Designing a minibinder for an anti-anti-sigma factor

The target is an anti-anti-sigma regulatory factor from Acidobacteriota, and the starting design is an 88-residue minibinder that rests two helices against it. Every structure and outcome here is a computed prediction, and none comes from an experiment.

Target sequence: MERLPSGGRQEPPGMTEAAVVYAGNYLNRLSGERIERECRLRLEAGCRTLIVNFRDTELVNSIGISILLGIIDIAQQYNASVTFAEVNAQTAALFEMLGLTRYVSLVQGESATNGPRPIWPMDC

Starting binder: DFTEEEFEEFERAFDEEFKKFMKRFFELKKELEEVLENGDGDDEEIEKLIRKLDKFREFMLKQLREFHREFREMEREEERRRFFRRFR

Structure prediction before any mutation:
């Protein structure tokens, strides 16, 4: 799927520009709504590659995960790809257990191998 | 008036259900691990446990997706109520 070249508004359309959105320390309802809104704005502006970066994310709750699924659904409507980047080992294991990797590319960060918390990150 | 308290209560109820799902998922996973470690489980028992894990995972994802849809519908209704109040 390609974008029409007439998409040269703010950013050049010649390359797929990745929109990077940061999940923050705790992915919950508030942070989830923030990143969903940002992702939607980027898609509306013509971006077709979304990266949600989990570099500083230590905890996710069920509401945040639910919103991530919403972001995936919105991206599919725009024929855009979604990557979850720099996911630590705990969060990656949770996403894999839930089966989210069927819908997004998952890229682990270096800190995931040396993180101080090997325990389950679900804190509700 | 739609309140933040109503949103928070809806969130909390869902989060409690999600914790129950995760606990049940871990129990099934532990059962599979025990069968594999003992080395005595037959292929049919292992396959059945794997199928249970897959079905449970599918159910969990469906519930998460439905929650997001319901949550967005609640937000839209709240926006409609605020909008109509301004047009009196």
């Amino acid at each position: 799927m390609e974008r029409l070249p007439s998409g040269g508004r703010q950013e050049p359309p010649g390359m797929t520009e990745a929109a990077v959105v940061y999940a923050g320390n705790y992915l919950n309802r508030l942070s989830g709504e923030r990143i969903e809104r940002e992702c939607r704005l980027r898609l509306e502006a013509g971006c077709r590659t979304l990266i949600v970066n989990f570099r500083d994310t230590e905890l996710v709750n069920s509401i945040g995960i639910s919103i991530l699924l919403g972001i995936i659904d919105i991206a599919q409507q725009y024929n855009a790809s979604v990557t979850f980047a720099e996911v630590n080992a705990q969060t990656a294991a949770l996403f894999e257990m839930l089966g989210l990797t069927r819908y997004v590319s998952l890229v682990q960060g270096e800190s995931a191998t040396n993180g101080p918390r090997p325990i389950w990150p679900m804190d509700c | 008036d739609f309140t933040e308290e109503e949103f928070e209560e809806f969130e909390r109820a869902f989060d409690e259900e999600f914790k129950k799902f995760m606990k049940r998922f871990f129990e099934l996973k532990k059962e599979l691990e025990e069968v594999l470690e003992n080395g005595d489980g037959d292929d049919e028992e292992i396959e059945k446990l794997i199928r249970k894990l897959d079905k449970f995972r599918e159910f969990m994802l469906k519930q998460l997706r439905e929650f997001h849809r319901e949550f967005r519908e609640m937000e839209r209704e709240e926006e409609r109520r605020r909008f109509f109040r301004r047009f009196r």

On the binder's first helix, Glu4 and Glu11 form salt bridges with target Arg29, while Phe14, Phe18, Met22 and Phe25 cover target Ser62, Met97 and Leu98. On the second, Leu61, Leu64, Phe67 and His68 lie along the target helix running from Ser62 to Gly70. Binder Arg57 reaches target Met97, and binder Arg65 and Arg72 pair with target Asp73 and Glu36, respectively.

Each step makes substitutions in the binder and is compared with the parent sequence, the best design up to that point.

1. What do R57Q and L61I do to the starting design? They are predicted to boost binding, and both are kept. Like the arginine, Gln57 hydrogen-bonds to the backbone of target Met97, but it adds bonds to the Glu96 backbone and to Arg102. Ile61 extends the leucine's contact with target Leu69 to Leu100 and Tyr103. A neutral amide beside a positive residue and fuller hydrophobic packing could each help.

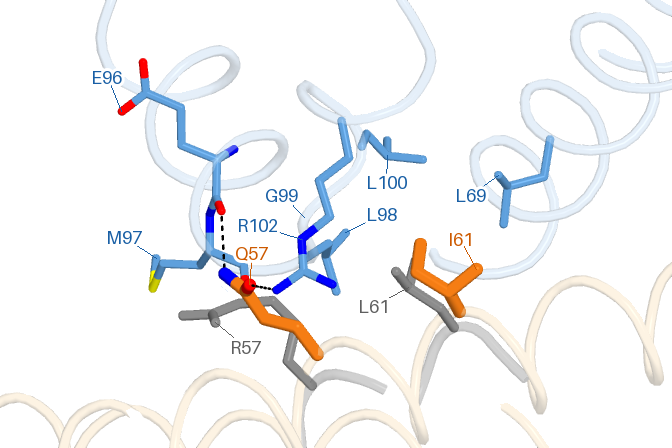
R57Q and L61I near target Leu69, Met97, Leu100 and Arg102, with old side chains gray, new ones orange and target residues blue. The close-ups each come from a single predicted structure, whose polar contacts are dashed; only those that persist from model to model count as bonds in the text.

2. How does the new parent sequence respond to F18D and Q57N? Predicted affinity is far lower, with no reliable pose, so the pair is dropped. Phe18 had packed against target Ser62 and Leu98, where a charged aspartate is probably unwelcome. Asparagine keeps an amide at binder position 57 but is one carbon shorter, and may fall short of the target backbone.

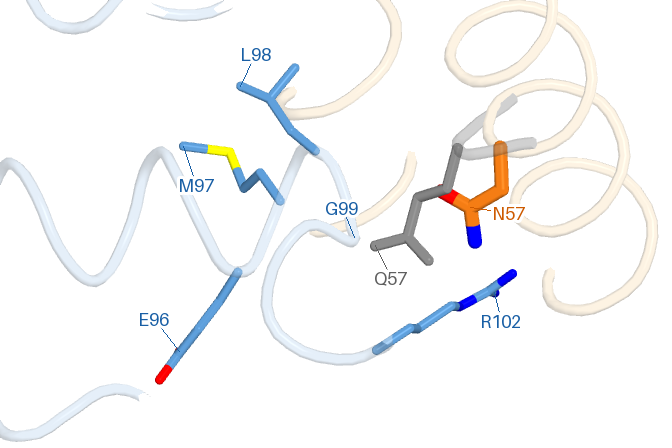
Q57N laid onto the earlier design's pose, beside target Glu96, Met97 and Arg102.

3. What comes of combining F7L, D15E and R72K? The variant is superior by the score and becomes the parent sequence. Binder residue 15 trades a hydrogen bond to target Ser62 for one to Asn61, and now packs against Ile63. Lys72 preserves the salt bridge to target Glu36, and position 7 has no consistent contact before or after. Since some contacts with target Ser66 disappear, the source of the gain is unclear.

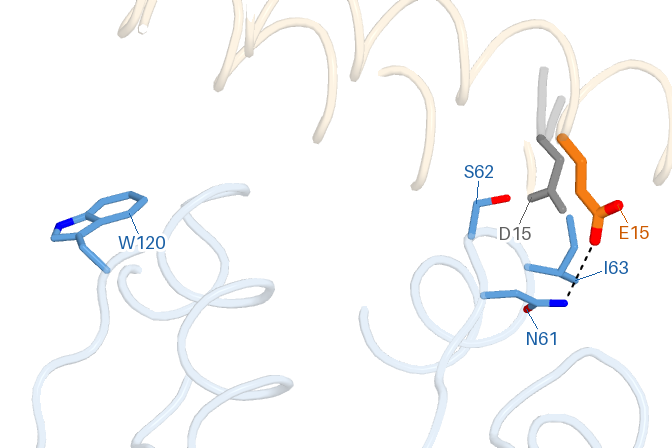
D15E with target Asn61, Ser62 and Ile63.

4. What happens with L64V and F67Y? They are predicted to diminish binding and are set aside. Val64 still meets target Ile65, Ser66 and Leu69 but no longer reaches Ser62, while Tyr67 adds target Ser66 to its contact with Ile63. On the first helix, Glu11 stops packing against target Arg29 and Glu15 loses its bond to target Asn61. The shorter valine may fill its site less well, though the tyrosine could also contribute.

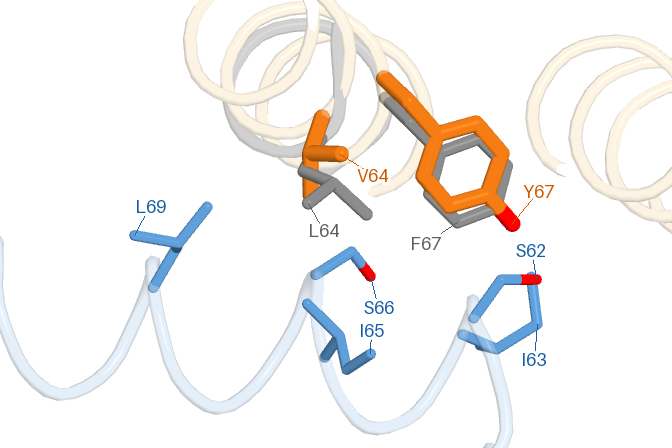
L64V and F67Y against target Ser62, Ile63, Ile65, Ser66 and Leu69.

5. How do two tyrosines, E58Y and L64Y, fare? The design is far inferior by the score, and the parent sequence stands. No dependable pose emerges. Glu58 had a salt bridge with target Arg102, which tyrosine cannot make. Leu64 sat among four residues of the target helix, where a large ring tipped with a hydroxyl may be hard to accommodate.

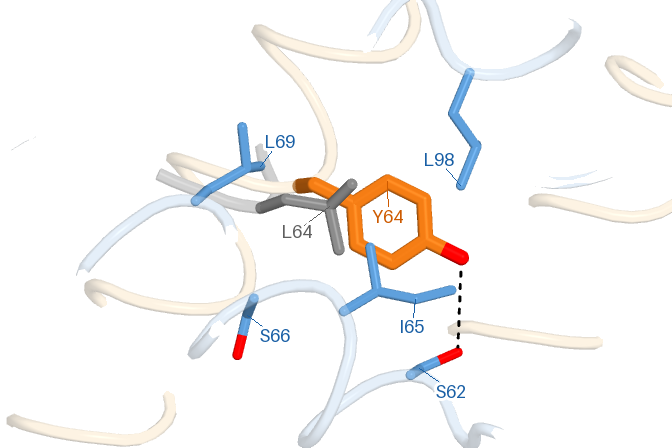
L64Y among target Ser62, Ile65, Ser66 and Leu69.

6. What is the effect of F18H with D54K? Predicted affinity falls sharply, and neither is retained. His18 keeps the contact with target Ser62 but loses Leu98. Asp54 only grazed target Arg102, and Lys54 has no stable partner; binder Gln57 also loses its bond to that arginine. Together with step 2, this suggests that position 18 needs a hydrophobic side chain, although neither step changes it alone.

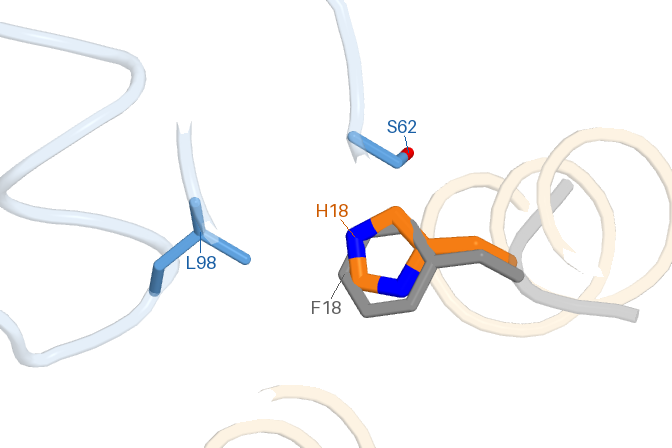
F18H beside target Ser62 and Leu98.

7. Where do E15D and E75L leave the design? Predicted affinity is about the same, so the parent sequence stays. Asp15 returns to its hydrogen bond with target Ser62, giving up Asn61 and Ile63. Leu75 removes a negative charge close to target Glu33 and makes only a glancing contact there. Either both changes matter little or their effects cancel.

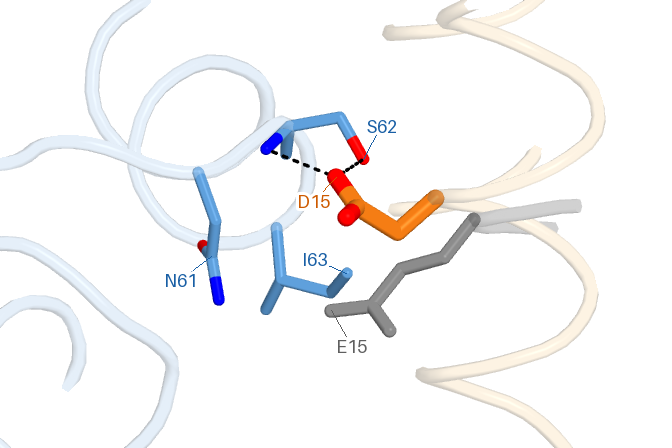
E15D with target Asn61, Ser62 and Ile63.

8. What does Q57F do by itself? It is predicted to diminish binding greatly and is discarded. The model finds no trustworthy pose. Gln57 had hydrogen-bonded to the backbone of target Met97 and to Arg102, and a phenyl ring can make neither bond. This single change shows how sensitive the position is, probably to polarity, shape or both.

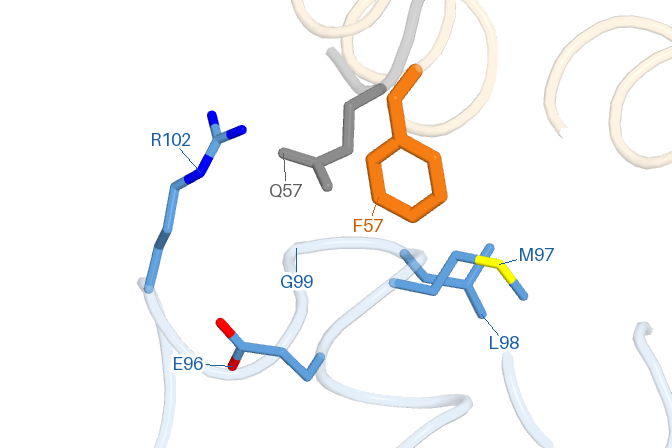
Q57F laid onto the earlier design's pose, near target Met97, Leu98 and Arg102.

9. What follows from E15A and E58V? The result is inferior by the score and is not carried forward. Ala15 only brushes target Ser62, where glutamate had engaged Asn61 and Ile63. Val58 gives up the salt bridge to target Arg102, and binder Met60 loses contact with target Leu98. Removing two polar interactions plausibly outweighs the contact that binder Phe67 gains with target Ser66.

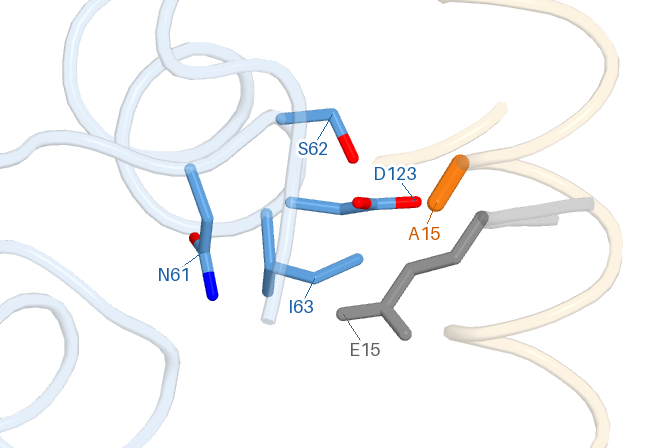
E15A near target Asn61, Ser62 and Ile63.

10. How does the single substitution Q57M compare? Predicted affinity is much lower, and glutamine stays. Again there is no credible pose. Methionine is flexible and close to glutamine in size, so bulk is an unlikely explanation. The more probable loss is the amide, which bonded to the target's Met97 backbone and Arg102.

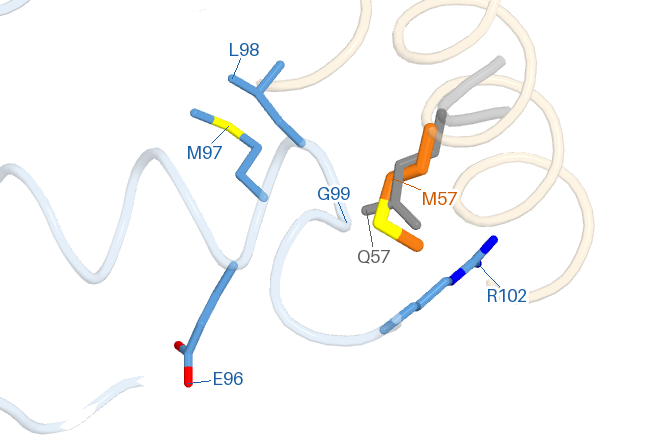
Q57M beside target Glu96, Met97, Leu98 and Arg102.

11. What do E15Y and F25Y bring? They are predicted to weaken binding, leaving the parent sequence in place. Tyr15 loses target Asn61 and Ile63 and merely skims Cys124 at the end of the target chain. Tyr25 packs against target Met97 as phenylalanine did. Binder Glu11 shifts toward target Asn61 and Ser62 and loses its salt bridge to Arg29, so the cost may lie in a resettling of the first helix.

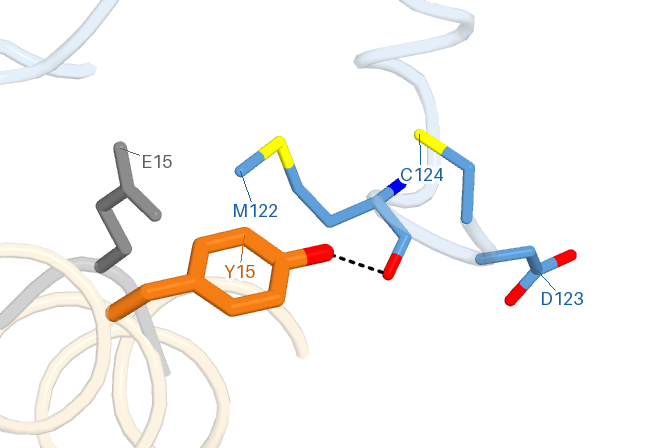
E15Y with the old binder laid onto the new pose, near target Met122, Asp123 and Cys124.

12. What happens when E11K, Q57V and F67L arrive together? The variant is far inferior by the score and is dropped. It cannot be placed reliably on the target. Lysine reverses the charge that paired with target Arg29, valine removes the hydrogen-bonding amide at binder position 57, and leucine replaces a ring that lay against target Ile63. The first two look costly, but their shares cannot be separated.

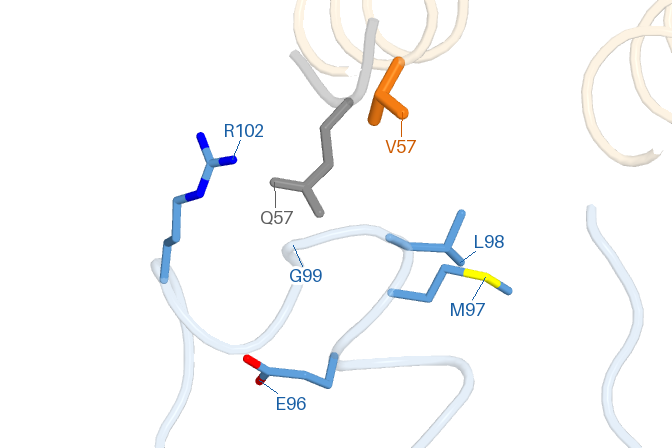
Q57V laid onto the earlier design's pose, beside target Met97, Leu98 and Arg102.

13. What does H68Y do by itself? Predicted affinity is higher, and the substitution joins the parent sequence. Tyr68 keeps histidine's hydrogen bond to target Glu36 and its packing on Ser66, Ile67 and Gly70. It adds packing against Glu36, and both it and binder Leu64 regain backbone hydrogen bonds with target Ser66. The larger ring probably suits the room left by the target's Gly70, which has no side chain.

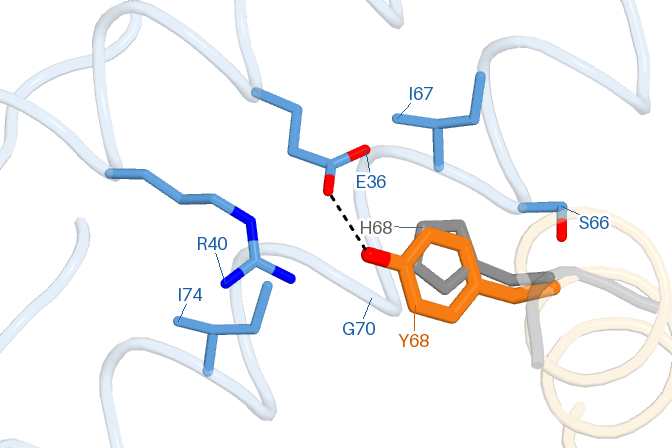
H68Y among target Glu36, Ser66, Ile67 and Gly70.

14. How does the design take D54R and F71V? The pair is predicted to boost binding, and both are adopted. Residue 54 exchanges a salt bridge with target Arg102 for packing against it, despite the like charges. Val71 gives up the ring's contacts with target Arg29 and Glu33. Elsewhere, binder Glu4 pairs with target Arg29 and binder Ile61 packs against target Leu100. The local contacts do not explain the gain, which may reflect a better overall seating.

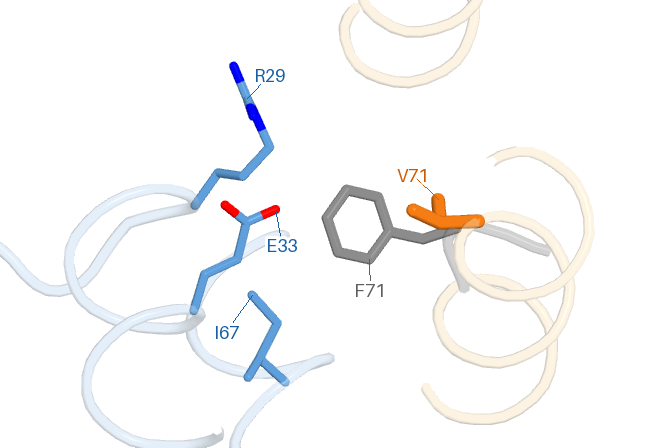
F71V near target Arg29, Glu33 and Ile67.

15. What is the outcome of M22V and F25Q? Predicted affinity is lower, so neither is kept. Both original residues packed against target Met97. Val22 leaves it and touches target Trp120, while Gln25 stays in contact but offers a polar amide in place of a ring. The methionine probably loses useful hydrophobic cover.

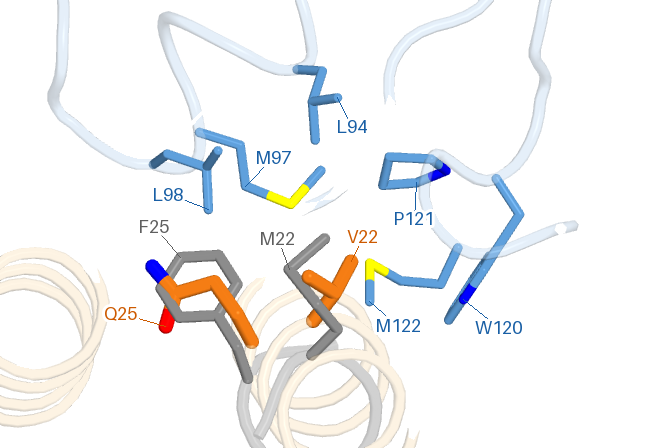
M22V and F25Q near target Met97, Leu98 and Trp120.

16. How do Q57M and F67Y fare in this parent sequence? They are inferior by the score and are set aside. This time Met57 has a modelled pose, packing against target Met97 and Leu98 without the backbone hydrogen bond, as step 10 suggested. Tyr67 keeps the contact with target Ile63. Binder Phe18 and Met60 both lose target Leu98, and binder Ile61 loses target Leu100, hinting that this end of the interface loosens.

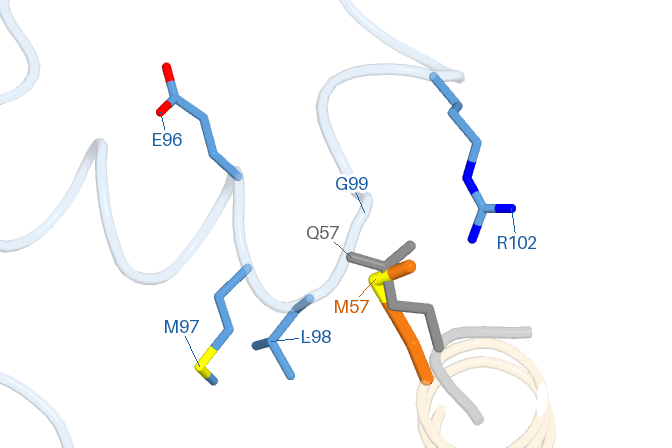
Q57M beside target Met97, Leu98 and Gly99.

17. What results from F25Q, F26Q and E58D? They are predicted to diminish binding, and the parent sequence holds. Both glutamines still touch target Met97, and Gln25 bonds to its backbone. Asp58 forms a salt bridge with target Arg102, where Glu58 has no lasting contact in this parent sequence. The new polar bonds apparently fail to repay the loss of two aromatic rings, and binder Leu64 also loses target Ser62.

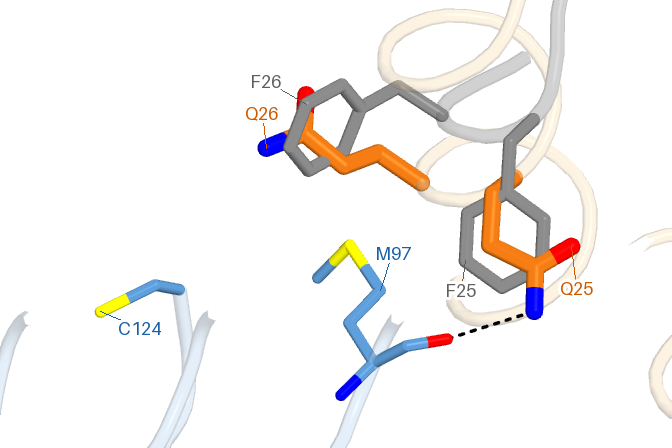
F25Q and F26Q with target Met97 and Cys124.

18. What do I61A and K72F do? Predicted affinity drops steeply, and both are discarded. No convincing pose remains. Alanine is probably too small to span target Leu69, Leu100 and Tyr103 as isoleucine did, and phenylalanine cannot replace lysine's salt bridge with target Glu36. Either loss could be responsible.

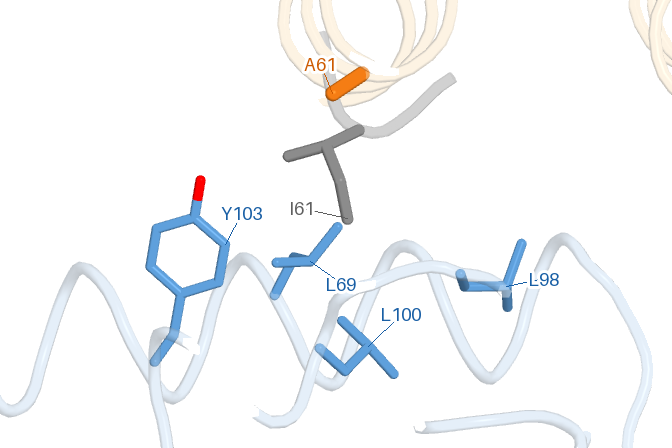
I61A laid onto the earlier design's pose, among target Leu69, Leu100 and Tyr103.

19. How do L64F and Y68D compare? The variant is far inferior by the score and is not kept. Phe64 retains leucine's packing and adds target Leu98, but loses the backbone hydrogen bond with Ser66. Asp68 scarcely reaches target Ser66 and gives up Glu36, Ile67 and Gly70. Given step 13, the missing tyrosine is the likelier cause, though the bulkier residue at position 64 may add to it.

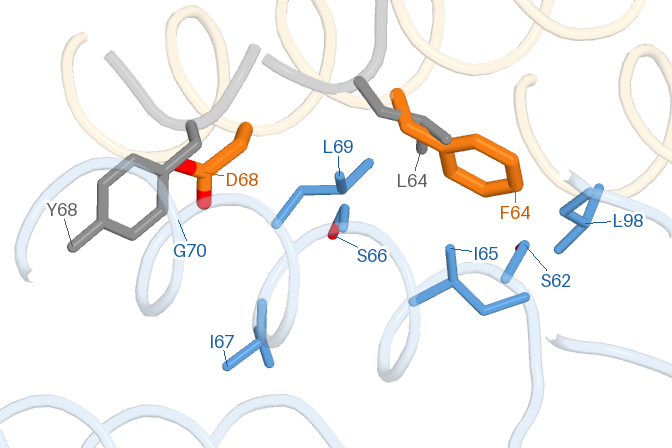
L64F and Y68D along target Ser62, Ser66, Ile67, Leu69 and Gly70.

The best design is the one from step 14, carrying F7L, D15E, D54R, R57Q, L61I, H68Y, F71V and R72K. It is far superior to the start by the score, and its interface is predicted with confidence.

Final binder: DFTEEELEEFERAFEEEFKKFMKRFFELKKELEEVLENGDGDDEEIEKLIRKLRKFQEFMIKQLREFYREVKEMEREEERRRFFRRFR

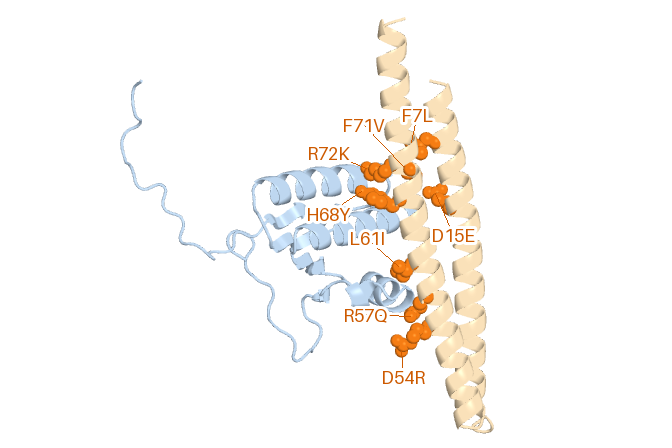
The whole final complex, with the target pale blue, the binder pale orange and side chains that differ from the start as orange spheres.

What does this target want from a binder? The predictions most clearly favor glutamine at binder position 57, bonding to the backbone of target Met97, and tyrosine at 68, lying over target Ser66, Ile67 and Gly70 while bonding to Glu36. Both are supported by single substitutions.

Evidence from combined changes favors medium-sized aliphatic residues between them, with binder Ile61 against target Leu69, Leu100 and Tyr103, and binder Leu64 against target Ile65, Ser66 and Leu69. It also favors hydrophobic cover for target Met97 and Leu98, supplied by binder Phe18, Met22, Phe25 and Phe26. Around this core, the favored design pairs its Glu4 and Glu11 with target Arg29, its Arg65 with target Asp73, and its Lys72 with target Glu36, and keeps an acid at position 15.

The predictions argue against hydrophobic residues at binder position 57, polar replacements in the hydrophobic cover, shrinking 61 or 68, and resizing 64. An extra hydrogen bond or salt bridge does not guarantee higher predicted affinity, especially when it costs hydrophobic packing.